Scientist: The target is a gene transfer agent family protein from Caulobacteraceae: MSRSAEVTLAFAGEDRQFRLPIGRLRALQEKCDCGPMELLNRFAGGTWRVDDLRETIHQGLIGGGMEAREAAGALKTDFDDLPLQQFVPLAHAIVMAAVVGAPDEDAGEPQGEEAMTSPSPDQSSGSAVSMGQEP

The starting binder is an antibody Fv: VH: EVQLVQSGAEVKKPGASVKVSCKASGYTFIRYFIHWVRQAPGQGLEWIGGIEPFLGLTFYRRKFQGRVTMTADTSTSTVYMELSSLRSEDTAVYYCARYNPFSPDGTFYWGQGTLVTVSS VL: DVQVTQSPSSLSASVGDRVTITCRSSQSLRESVGYNYLSWYLHKPGKAPQLLIYEISTRASGVPDRFSGSGSGTDFTLTISSLQPEDFATYYCQQATLSTSTFGQGTKVEIK

Where do they meet?

Colleague: Every structure and outcome here comes from computation, and none from measurement. Numbering runs sequentially along each chain, with HC for the binder's heavy chain and LC for its light chain.

The site is largely a hydrophobic helical surface. HC CDR2 covers target M37, L40 and M96, while HC CDR3 reaches A93, A97 and an acidic loop running from P103 to P110. LC CDR1 meets target F87, L90 and the strand carrying L9 and A10. Each candidate is compared with the template, the best design so far.

Scientist: What does HC F54V/F102L do?

Colleague: The predicted effect is strongly negative. In the template, HC F54 in CDR2 rests against target M37, M96, V99 and V100, and HC F102 in CDR3 against V7, A93, M96, A97 and P103. The candidate has no reliable pose. Smaller side chains probably underfill this surface, though neither edit can be blamed alone.

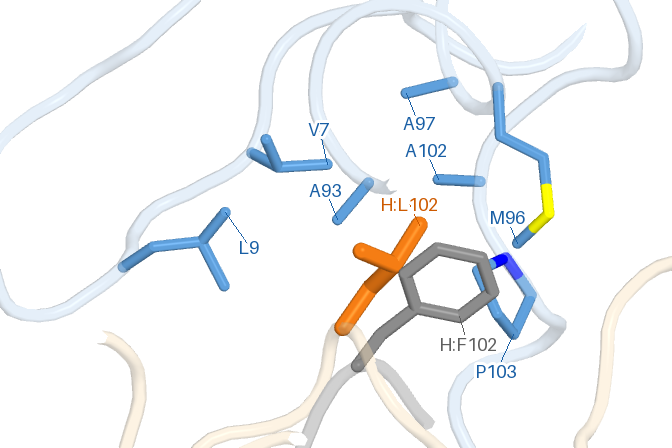
HC F102L near target V7, A93, M96 and A97, with the old side chain gray, the new one orange and target residues blue. The close-ups each come from a single predicted structure, whose polar contacts are dashed; the text counts only contacts that most of the models share.

Scientist: And LC V33S/L98I?

Colleague: That is a far poorer predicted binder. LC V33 in CDR1 normally touches target Q86, F87 and L90, and LC L98 in CDR3 touches P89. The new contacts are uncertain, but polar serine plausibly suits that greasy patch badly, and isoleucine's different branching may also matter.

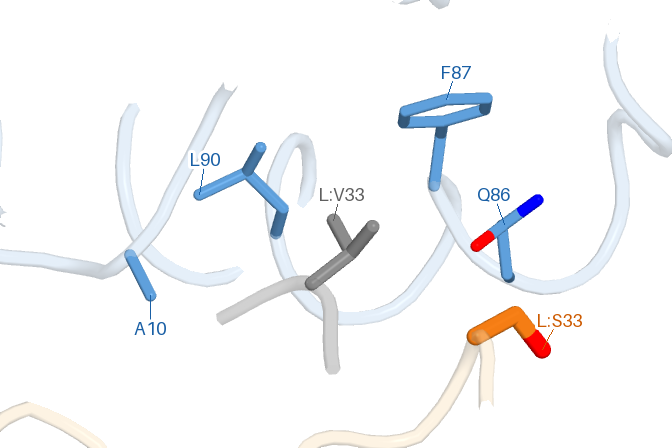
LC V33S laid onto the template's pose, near target Q86, F87 and L90.

Scientist: How about HC P101L/Y109D?

Colleague: It underperforms in silico. Of these CDR3 residues, HC Y109 lies against target P110, while HC P101 has no consistent partner. Without a dependable pose, I can only infer that losing the ring against P110, adding negative charge near an acidic loop, or giving up proline's stiffness hurts.

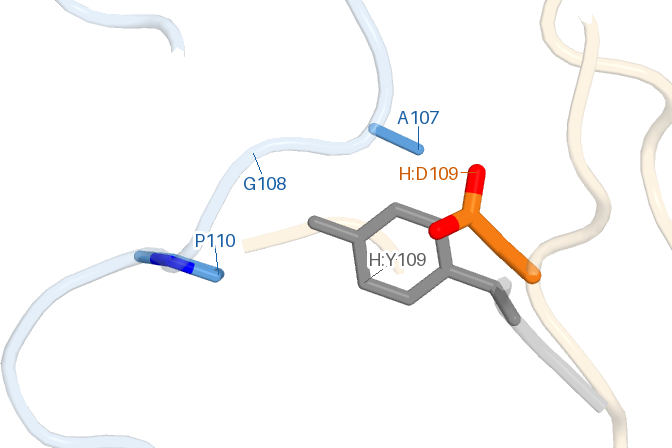
HC Y109D laid onto the template's pose, near target A107, G108 and P110.

Scientist: What happens with HC R31W/Y32F, in CDR1?

Colleague: The predicted effect is about neutral, so the template stays. The pose shifts, and HC W31 leans on target M1 and P103 where arginine leaned on V100 and G101, but the hydrogen bond to the V100 backbone survives. HC F32 meets target P103 just as tyrosine did, suggesting that the ring suffices in this template.

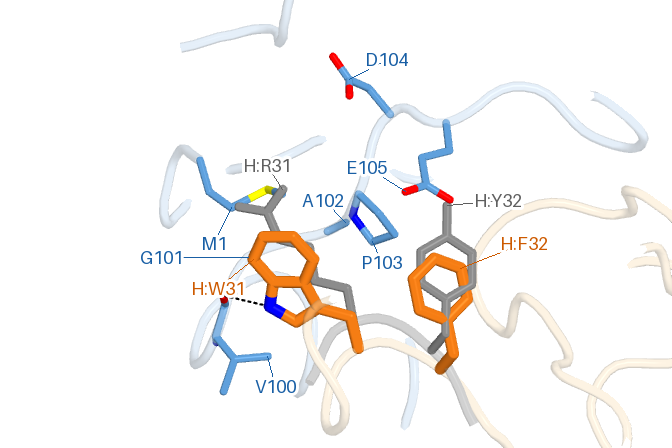
HC R31W/Y32F with target M1, V100, G101 and P103.

Scientist: And HC I30V/Y32I, in the same loop?

Colleague: It is a poorer predicted binder. HC I30 contacts target V100 and HC Y32 contacts P103 in the template, but their replacements cannot be placed confidently. Both remain hydrophobic, so the loss may come from valine's shorter reach or the missing flat ring.

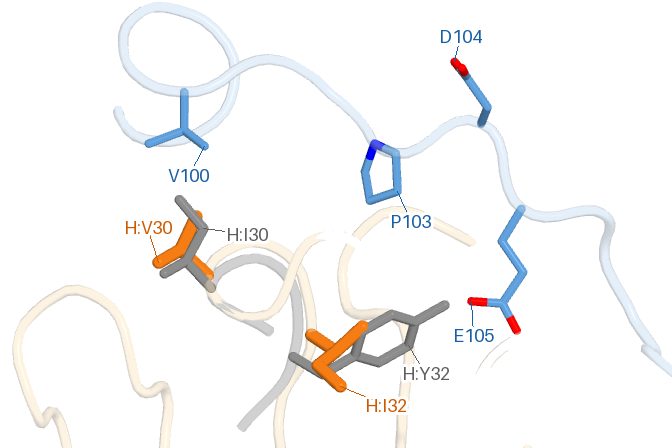
HC I30V/Y32I with target V100, P103, D104 and E105.

Scientist: What about HC Y32K/F102T?

Colleague: This candidate underperforms badly in silico. Both original rings touch target P103, and HC F102 also spans the helix and strand beside it. No trustworthy pose emerges. A charged lysine and a small threonine are probably poor substitutes for so much nonpolar surface.

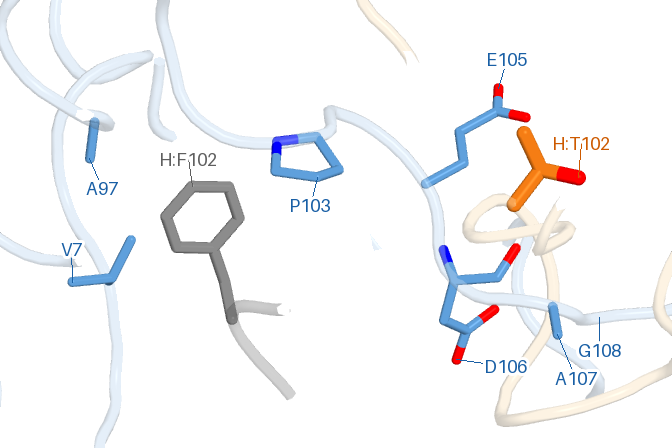
HC F102T laid onto the template's pose, near target V7, A97 and P103.

Scientist: How does HC F54A/F102L fare?

Colleague: Its predicted effect is large and negative. The two rings that shared target M96 are gone, and the pose is unresolved. This echoes HC F54V/F102L, but since both candidates carry F102L, they cannot tell us which position matters more.

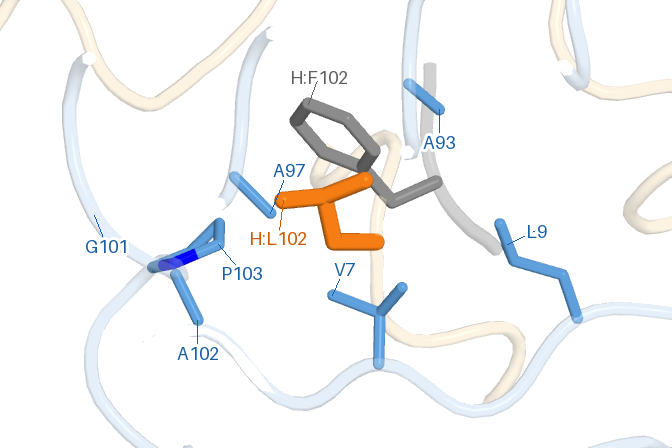
HC F102L with target V7, L9, A93, A97 and P103.

Scientist: And HC L55M/T107R?

Colleague: It outperforms the template in silico and replaces it. HC M55 in CDR2 keeps leucine's contacts with target M37 and L40 and adds N41. In CDR3, HC T107 had no stable partner, whereas arginine forms a salt bridge with target E109. Either could help, and the pose is different too, so the credit stays unassigned.

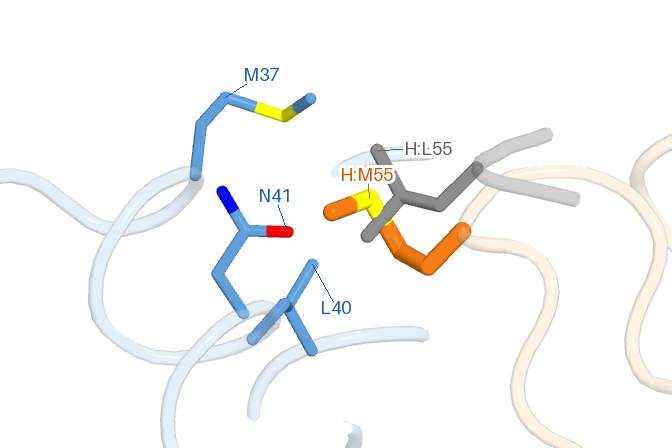
HC L55M with target M37, L40 and N41.

Scientist: What does HC M55Y/LC G34E do?

Colleague: It gives a much poorer predicted binder. In the template, HC M55 touches target M37, L40 and N41, and LC G34 makes a backbone-to-backbone hydrogen bond with target A10. The candidate's pose is unreliable. Tyrosine may be too bulky, or a side chain at LC 34 may obstruct the close approach that glycine allows.

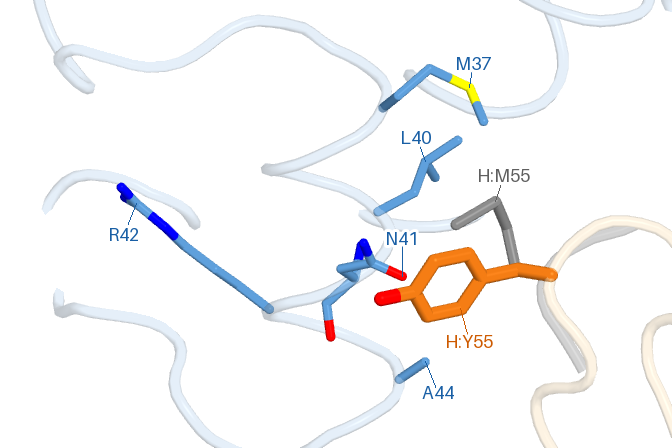
HC M55Y laid onto the template's pose, near target M37, L40, N41 and A44.

Scientist: How about HC D105S/R107L?

Colleague: The predicted effect is positive, and this becomes the template, retaining HC M55. The pose changes. HC D105 had no persistent contact in the previous template, while serine sits against target A107. HC L107 gives up the salt bridge to target E109 and finds no regular partner, so that bridge is dispensable here. Removing an aspartate near the acidic loop may ease repulsion, although the contacts explain little of the gain.

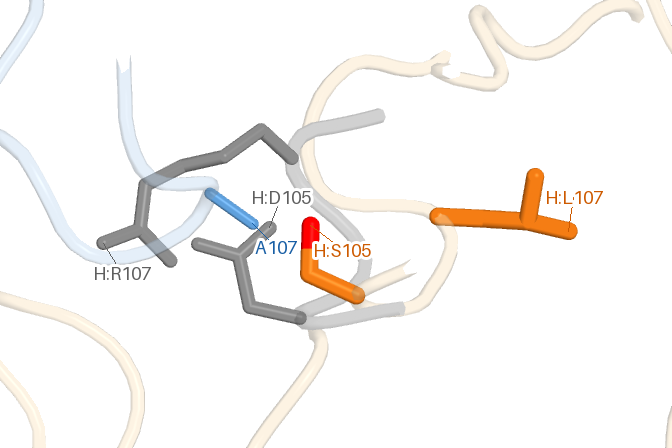
HC D105S/R107L near target A107, with the old binder laid onto the new pose.

Scientist: And HC F54I/LC G34Y?

Colleague: In silico it underperforms by a wide margin. Where HC F54 touched target M37, M96, V99 and V100, isoleucine reaches only M96. LC Y34 loses glycine's backbone bond to target A10. As the pose shifts, HC R31 stops packing against target V100 and G101, and HC F102 loses a backbone bond to T8. Either edit could be unseating the binder.

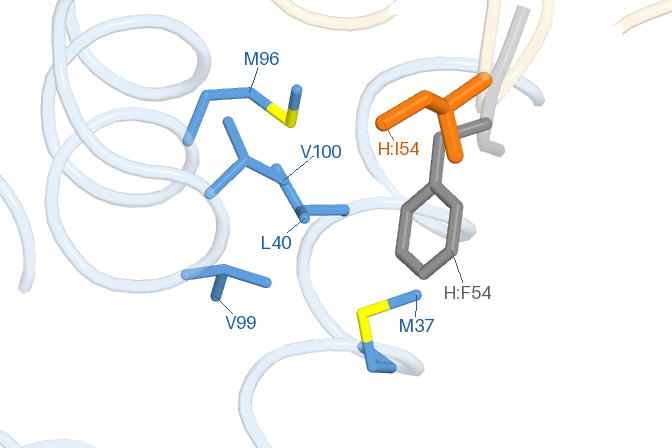
HC F54I with target M37, L40, M96, V99 and V100.

Scientist: What comes of HC Y32D/S103T?

Colleague: A far poorer predicted binder. In this template HC Y32 lies against target P103 and hydrogen-bonds to E105, while HC S103 only grazes T8. Neither replacement holds a contact, and the shifted pose separates HC I30 from target V100 and HC F54 from V99. Aspartate seems the likelier cause, since it removes the ring and may repel target E105, but it is not tested alone.

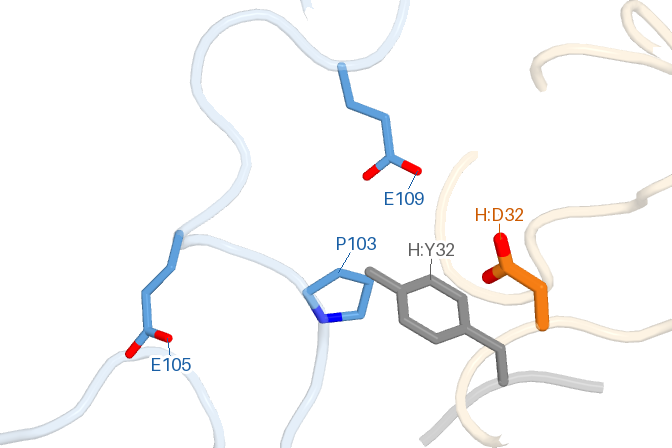
HC Y32D with target P103, E105 and E109.

Scientist: What about HC M55V/LC Y54R?

Colleague: That is a better predicted binder, and both edits carry forward. HC V55 keeps target L40 and trades M37 and N41 for A44. LC Y54, a framework residue, only brushed target D106 and G108. Arginine there forms salt bridges with D106 and E109 and rests on A107, a plausible gain from complementary charge.

The pose also shifts, bringing HC F33 onto target H92 and HC F54 onto L40 while losing backbone bonds to target T8 and G108. The benefit cannot be pinned on one edit.

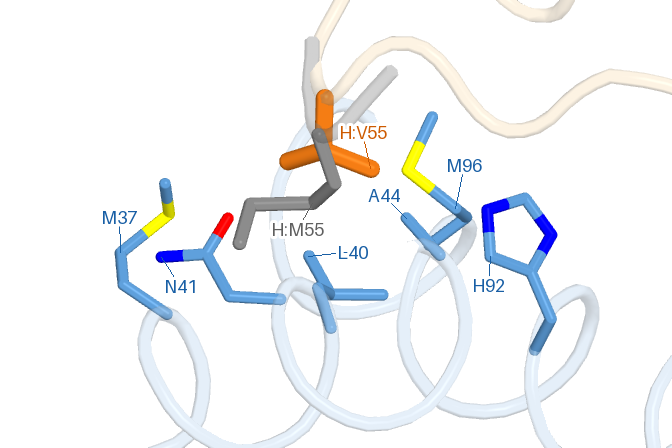
HC M55V with target M37, L40, N41 and A44.

Scientist: And HC E52I/L107S?

Colleague: The predicted effect is strongly negative. HC E52 in CDR2 touches target H92 and M96 and hydrogen-bonds to H92; isoleucine keeps both contacts but cannot make that bond. Neither leucine nor serine at HC 107 engages the target steadily. In the shifted pose, HC F54 leaves target M96 and HC V55 leaves L40. The hydrogen bond may help position CDR2, though an indirect effect of HC S107 is possible.

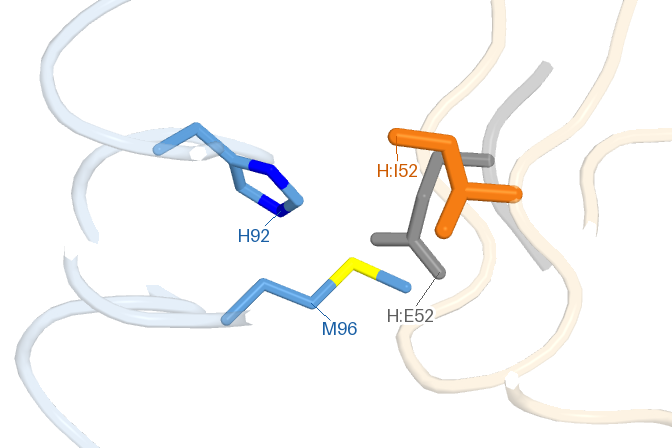
HC E52I with target H92 and M96.

Scientist: Which design comes out best?

Colleague: The one with HC L55V/D105S/T107L and LC Y54R, a far better predicted binder than the start, with a confidently modelled interface: VH: EVQLVQSGAEVKKPGASVKVSCKASGYTFIRYFIHWVRQAPGQGLEWIGGIEPFVGLTFYRRKFQGRVTMTADTSTSTVYMELSSLRSEDTAVYYCARYNPFSPSGLFYWGQGTLVTVSS VL: DVQVTQSPSSLSASVGDRVTITCRSSQSLRESVGYNYLSWYLHKPGKAPQLLIREISTRASGVPDRFSGSGSGTDFTLTISSLQPEDFATYYCQQATLSTSTFGQGTKVEIK

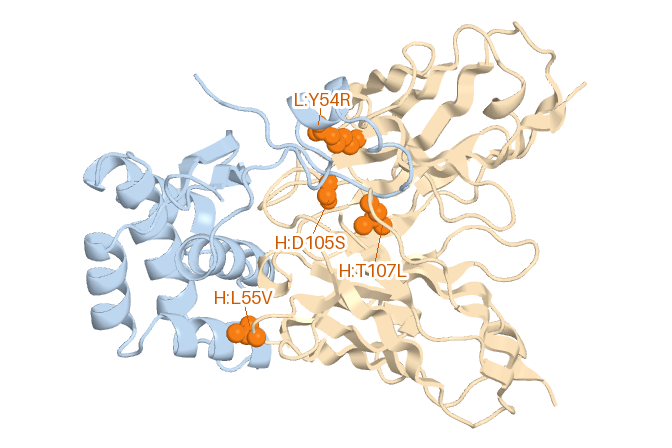
The whole final complex, with the target pale blue, the binder pale orange and side chains that differ from the start as orange spheres.

Scientist: So what does this target want from a binder?

Colleague: With the caution that every edit came paired, the predictions favor aromatic rings at HC 54 and 102 over the hydrophobic surface around target M96, and another at HC 32 against P103. They favor a hydrogen-bonding glutamate at HC 52 for target H92, a modest nonpolar side chain at HC 55, hydrophobic residues at LC 33 and 98, and glycine at LC 34 beside the target's strand. Near the acidic loop, they prefer arginine at LC 54 and neutral serine at HC 105. They disfavor shrinking the central rings, adding bulk at LC 34, and placing negative charge beside that loop.